Student: An aspartate on one helix of the target, an XRE family transcriptional regulator from Massilia, meets two loops of this nanobody at once. What surrounds it?

The target sequence is: MSTTTTDRKFVTIDVNNPAYNVGELLDTVMAKLAVKNDAALSRELGVSPTIVSNIRNVKVALSAAMMIRIHDVADMSITTIRSFLIAPPK

The starting nanobody is: EVQLVESGGGLVQPGRSLTLSCAASGSISSSRLMGWYRQAPGKQRELVAAILRVVIIYADSVKGRFTISRDNAKNSIYLQMNSLRPEDTALYYCARGGGSKGGSLYWGQGTQVTVSS

Computed backbone of the complex, before any changes:
């Protein structure tokens, strides 16, 4: 709960980092699932449209649970998903 | 402020090839999703191909016949369409993801491809 995870190696999400491109991630998932908007994306992911909207507008950070859901539904590796959200090694 | 200009459509006979082009303004980063959709009369717009960073996606109906590519120097994407069939007849739209601003794709005005003998 108050525990900051030690996942600075895995999943340290800083939504203010310029490398945090969750909109690009969601657009990629839309393309992989052949849907054309967030309403259709939310149905494919099995979540409310409000959840998708809040993630896209950075009202909430993309959760680990959502990353797993994207991985399962869109057949995207966790490594690929993280590549949209954290800076790569230079 | 996103502007997409498609070109390269036309009338061709079955079995022939066409190359579609889409020039994008304001699309500086190759990390932004871009792609091609098509809409035949009386049908819904459907995905043809999309390209984003390390991901390239094709509709099953065009795999092996169509190739999407990106030229970052020209800020453009292309669709090479080989072995064209009458069922490929449609208005082809260039599309771009909205990123943080979009819950929908942005579209160009489209370029017509007609495959008929």
């Amino acid at each position: 709960m108050s525990t900051t995870t030690t996942d600075r190696k895995f999943v340290t999400i800083d939504v203010n980092n310029p490398a945090y491109n969750v909109g690009e991630l969601l657009d990629t998932v839309m393309a992989k699932l052949a849907v054309k908007n967030d309403a259709a994306l939310s149905r494919e992911l099995g979540v409310s449209p409000t959840i998708v909207s809040n993630i896209r507008n950075v009202k909430v950070a993309l959760s680990a649970a959502m990353m797993i859901r994207i991985h399962d539904v869109a057949d995207m590796s966790i490594t690929t998903i993280r590549s949209f959200l954290i800076a790569p090694p230079k | 402020e996103v502007q997409l200009v498609e070109s390269g459509g036309g009338l061709v006979q079955p079995g022939r090839s066409l190359t579609l082009s889409c020039a994008a303004s304001g699309s500086i980063s190759s990390s932004r999703l871009m792609g091609w959709y098509r809409q035949a009369p009386g049908k819904q717009r459907e995905l043809v191909a999309a390209i984003l960073r390390v991901v390239i996606i094709y509709a099953d109906s065009v795999k092996g016949r169509f190739t999407i590519s990106r030229d970052n120097a020209k800020n453009s994407i292309y669709l090479q369409m080989n072995s064209l069939r009458p069922e490929d007849t449609a208005l082809y739209y260039c599309a771009r993801g909205g990123g943080s601003k979009g819950g929908s794709l942005y579209w160009g005005q489209g370029t017509q491809v007609t495959v008929s003998s």

Tutor: The structures and binding effects we discuss are all inferred by computation, not observed. Numbering each chain sequentially, without an antibody scheme, that aspartate is target D27. Binder L33 in CDR1 rests against it, and the backbones of G98 and G99 in CDR3 hydrogen-bond to it. Target M30, A31 and K32 follow along the helix, while CDR2 reaches target S83 and F84. Each mutant is compared with the template, the best design so far.

Student: Before I order L to I at position 33 with R to W at position 53, does the pair hurt binding?

Tutor: Yes, predicted binding suffers. In the template, binder L33 lies against target D27, and binder R53 hydrogen-bonds to the backbone of target S83. The mutant has no reliable pose, and neither substitution can be blamed separately.

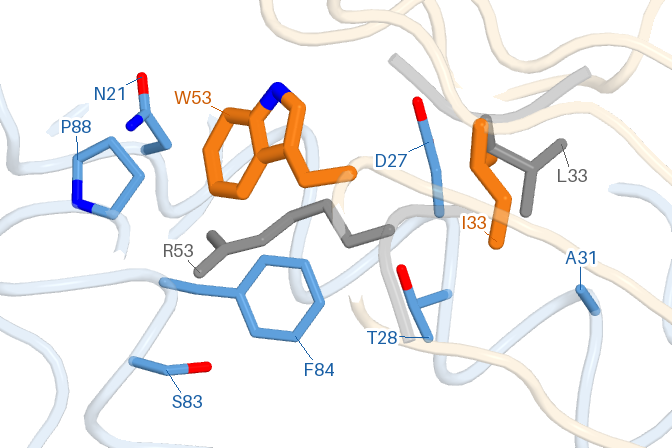
L to I at position 33 and R to W at position 53 near target D27 and S83, with old side chains gray, new ones orange and target residues blue. Each close-up shows one of several predicted models, with close polar atoms joined by dashes; the discussion ignores those that don't recur across predictions.

Student: Does L to H at position 105 make a weaker binder?

Tutor: Yes, it is predicted to be weaker. Binder L105 in CDR3 sits against target M30, whereas the mutant cannot be placed confidently. A polar imidazole may be a poor partner for that greasy methionine.

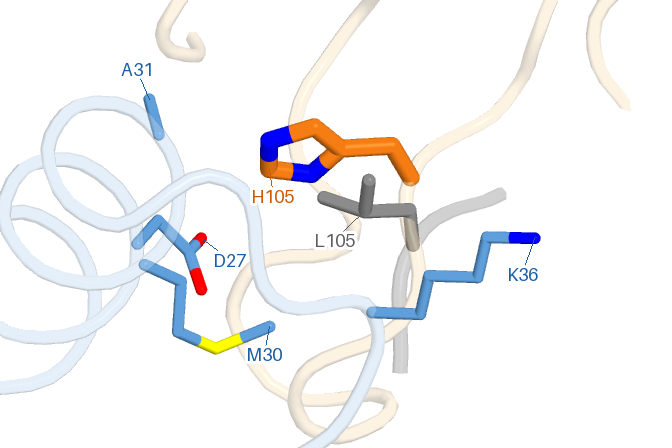
L to H at position 105, near target D27, M30, A31 and K36.

Student: Does L to F at position 105 lose or gain affinity?

Tutor: It gains predicted affinity and becomes the template. Binder F105 keeps target M30, adds D27, A31 and K36, and forms a backbone-to-backbone hydrogen bond with K36. Elsewhere, binder L33 picks up target A31 and binder L52 leaves target T28. The broad nonpolar ring probably covers this patch more fully than leucine.

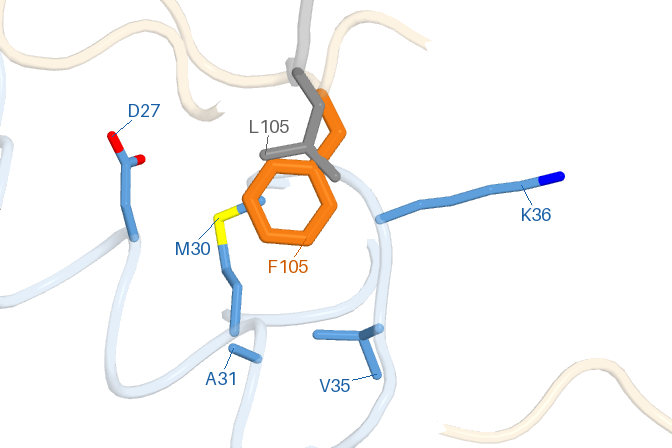
L to F at position 105, near target D27, M30, A31 and K36.

Student: Is the mutant with L to K at position 33 predicted to bind more strongly?

Tutor: No, it is expected to bind far more weakly. Binder L33 nestles against target D27, T28 and A31, and no dependable pose emerges with lysine. Despite the nearby aspartate, burying a charge here may cost more than pairing it could repay.

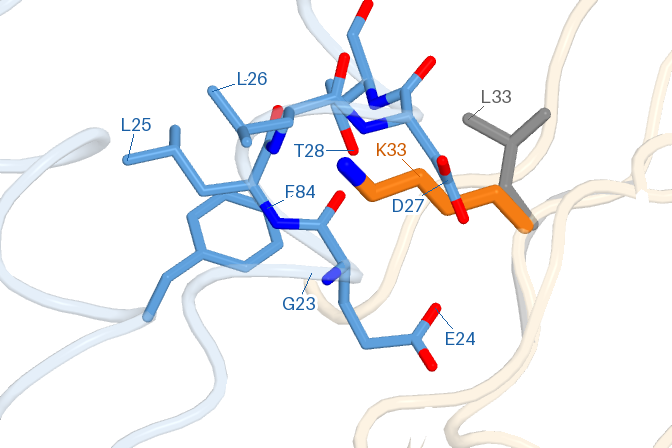
L to K at position 33, overlaid on the template's pose near target E24, D27 and T28.

Student: Would ordering L to Y at position 52 with G to Y at position 103 cost me binding?

Tutor: Yes, modelled binding suffers. Binder L52 touches target E24 and F84, and binder G103 bonds backbone to backbone with target D38. Either tyrosine might crowd its surroundings, but the mutant's placement is too uncertain to tell.

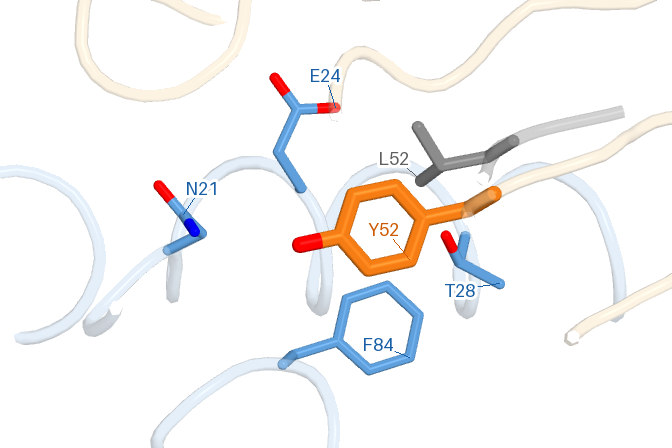
L to Y at position 52, near target E24, T28 and F84.

Student: Does A to F at position 50 with R to K at position 53 weaken the binder?

Tutor: Yes, in the prediction it does. Binder F50 presses on target A31, which alanine only grazes. Binder R53 skims target N21, S83 and F84, whereas the K53 backbone bonds to target E24. Binder Y37 and L47 gain contacts, but L33 loses target T28 and A31, and binder I57 loses target K32. The pair seems to trade away useful packing along the helix.

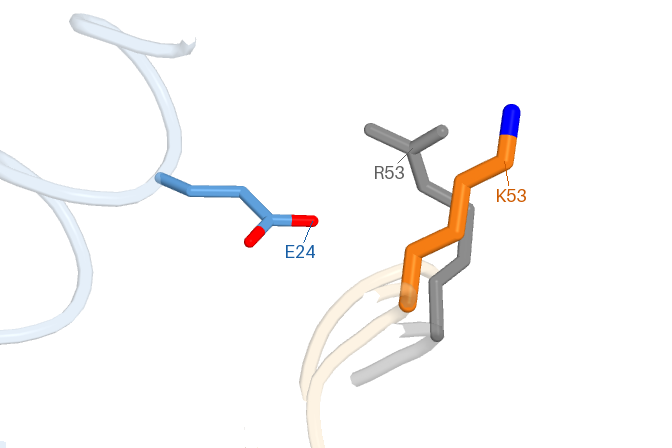
R to K at position 53 beside target E24, with the old binder overlaid on the new pose.

Student: Is affinity lost or gained with G to E at position 97?

Tutor: Predicted affinity falls sharply. Binder G97 only brushes target D27, and the mutant finds no convincing pose. Glutamate likely brings both bulk and a repelling negative charge next to that aspartate.

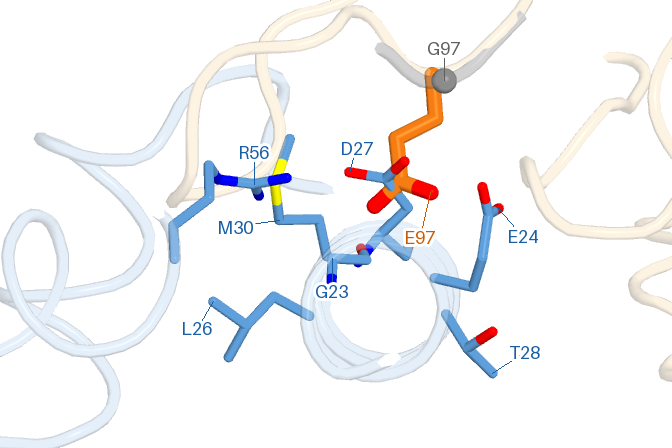
G to E at position 97, overlaid on the template's pose near target E24, D27 and R56.

Student: Is L to S at position 52 predicted to strengthen binding?

Tutor: Yes, predicted binding is far stronger, and this becomes the template. Binder S52 still contacts target E24 and F84. The binder's S31 backbone gains a hydrogen bond to target N21, and binder R53 gains bonds to target E24 and F84. Binder R32 loses its salt bridge with target E24, and binder L33 loses target A31. The smaller side chain may let neighbouring residues settle into better hydrogen-bonding positions.

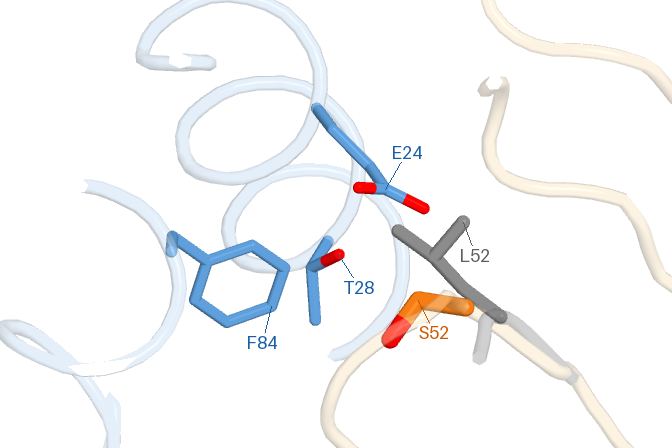
L to S at position 52, near target E24, T28 and F84.

Student: Before R to K at position 32 goes on my order sheet, does it hurt?

Tutor: No, it is computed to be essentially neutral, and the template stays. Either binder residue makes only glancing contact with target E24, so there is probably little to disturb.

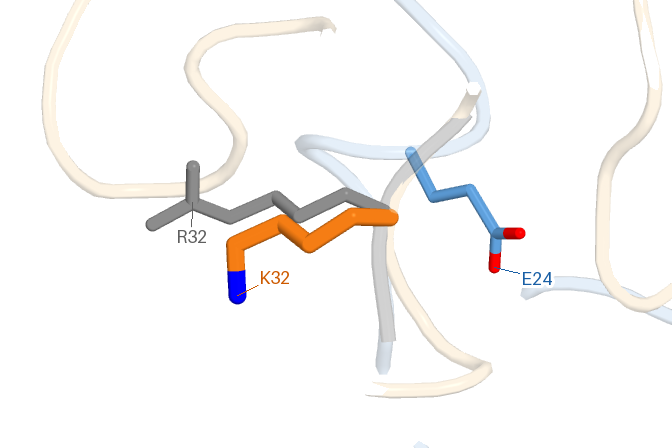
R to K at binder position 32, beside target E24.

Student: Does L to N at position 33 make binding weaker?

Tutor: Yes, weaker as modelled. Binder N33 stays against target D27 and replaces packing on target T28 with a hydrogen bond. Binder S31 gains a bond to target D27 but loses its backbone bond to target N21. The new polar contacts apparently do not make up for leucine's nonpolar fit.

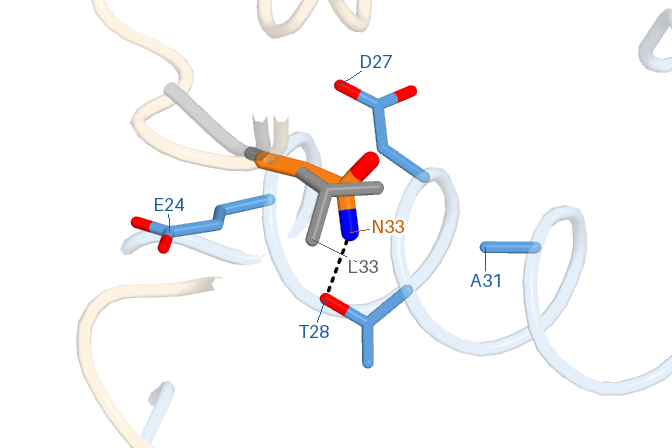
L to N at position 33, near target D27, T28 and A31.

Student: Does F to Y at position 105 gain or lose against the template?

Tutor: It loses predicted affinity. Both rings lie against target D27 and M30, and binder Y105 adds hydrogen bonds to the backbones of target D27 and A31. The contacts alone don't explain the loss, though stripping water from the hydroxyl may cost more than those bonds return.

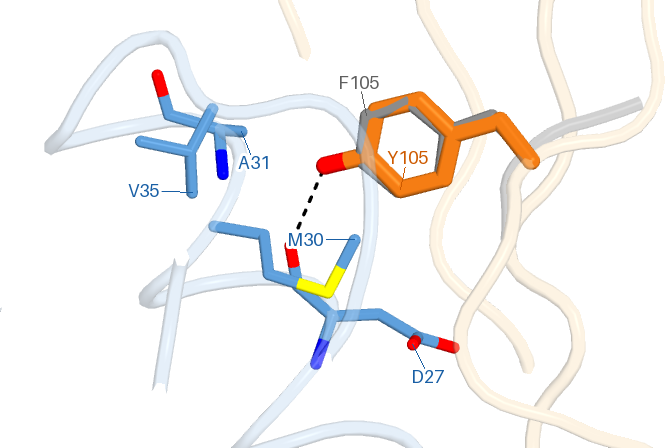
F to Y at position 105, near target D27, M30 and A31.

Student: Should I expect stronger binding from G to S at position 98 with G to Q at position 102?

Tutor: Yes, it is expected to bind more strongly, and both join the template. Binder S98 keeps the backbone bond to target D27. Binder Q102 gives up glycine's backbone bond to target R56, only skimming it and D38. The backbones of binder K101 and G103 gain bonds to target N57 and D38 respectively, while binder R53 loses its bond to target F84. Replacing glycines may steady CDR3, but neither substitution earns the credit alone.

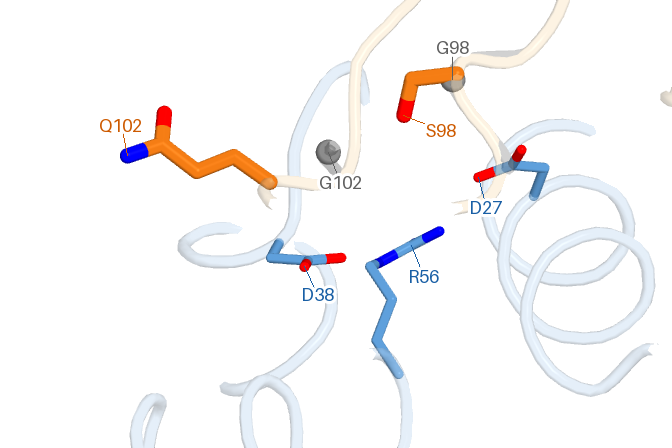
G to S at position 98 and G to Q at position 102, near target D27, D38 and R56.

Student: If I order S to N at position 31, does binding suffer?

Tutor: Yes, it is predicted to suffer. Binder N31 retains the backbone bond to target N21 but loses serine's hydrogen bond to target E24, although binder R53 regains its bond to target F84. The short hydroxyl seems better placed for that glutamate than an amide.

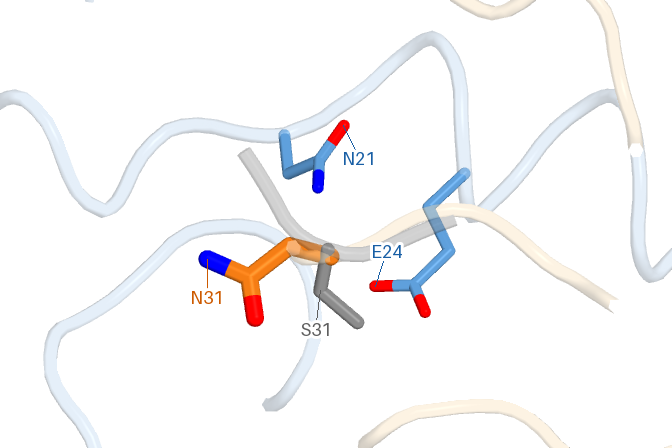
S to N at position 31, near target N21 and E24.

Student: Does S to Y at position 31 with V to T at position 54 give a weaker binder?

Tutor: Yes, far weaker by prediction. Binder Y31 loses serine's bonds to target N21 and E24. Binder T54 swaps valine's packing on target S83 and F84 for a hydrogen bond to S83. Binder S52 and V55 pick up target T28, but CDR3 loses bonds to target R56, N57 and D38. Together the substitutions may shift the whole nanobody.

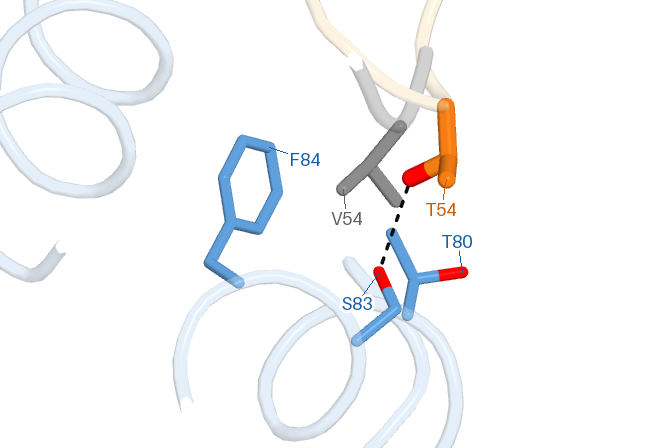
V to T at position 54, near target T80, S83 and F84.

Student: Which way does affinity go with S to D at position 31 plus R to H at position 53?

Tutor: Computed affinity drops. Binder D31 keeps the bond to target N21 but loses that to E24, perhaps through charge repulsion. Binder H53 adds a hydrogen bond to target E24 and leans on E24 and F84, but lacks arginine's bond to target S83. CDR3 also loses bonds to target D27, N57 and D38. Either substitution could be responsible.

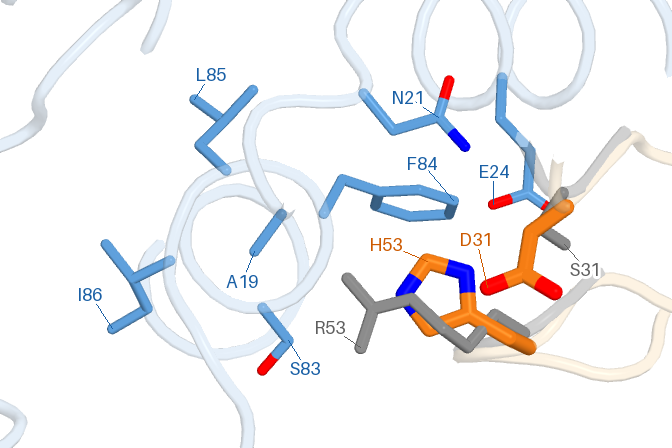
S to D at position 31 and R to H at position 53, near target N21, E24, S83 and F84.

Student: Is the mutant with S to G at position 100 predicted to bind more tightly?

Tutor: No, the prediction is comparable, so the template keeps serine. Both residues sit at the fringe of target R56 and N57, suggesting that the hydroxyl contributes little.

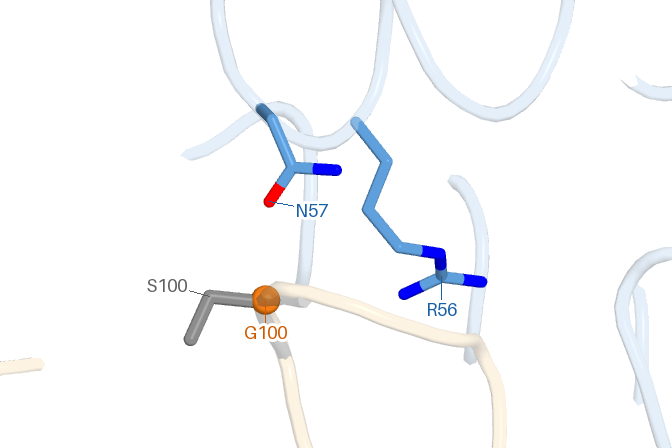
S to G at position 100, near target R56 and N57.

Student: Before I order V to M at position 54 with G to S at position 99, do they hurt binding?

Tutor: Yes, predicted binding suffers greatly. Binder M54 touches target S83 and F84 as valine does, but binder S99 loses glycine's backbone bonds to target D27 and R56 and holds no lasting contact. Binder Q102 gains a backbone bond with target D38, while binder L47 leaves target A31. The loop may need a shape that glycine allows, although no mutant isolates that substitution.

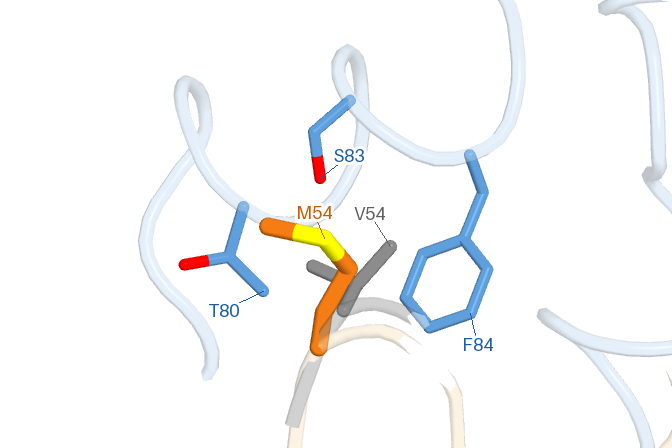
V to M at position 54, near target T80, S83 and F84.

Student: Which design ranks best overall?

Tutor: The template carrying S52, S98, Q102 and F105. It is predicted to bind far better than the start, with a confidently modelled interface.

Its sequence is: EVQLVESGGGLVQPGRSLTLSCAASGSISSSRLMGWYRQAPGKQRELVAAISRVVIIYADSVKGRFTISRDNAKNSIYLQMNSLRPEDTALYYCARGSGSKQGSFYWGQGTQVTVSS

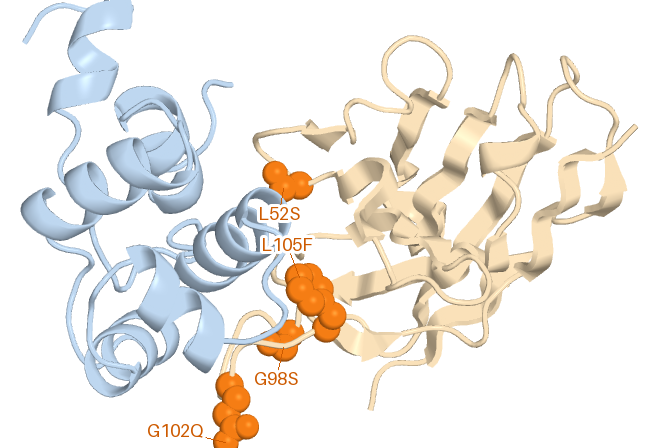
The whole final complex, with the target pale blue, the binder pale orange and side chains that differ from the start as orange spheres.

Student: So what does this target want from a binder?

Tutor: The predictions favor nonpolar side chains along the target helix bearing D27: binder L33 against D27 and T28, and binder F105 against M30 and the nearby loop residue K36. Binder L47 and I57 cover target A31 and K32, though neither is varied here. Around target E24, they favor small serines at binder positions 31 and 52, with binder R53 bonding to target E24 and S83, and binder V54 resting on target S83 and F84.

In CDR3, they favor backbone hydrogen bonds from S98, G99, K101 and G103 to the target's D27, R56, N57 and D38, with glycine kept at position 97 and probably at 99 and 103. Binder positions 32 and 100 tolerate the modest changes tried. The predictions argue against polar or charged replacements at 33 and 105, glutamate at 97, and larger residues at 31 and 52, even where a substitution offers an extra hydrogen bond.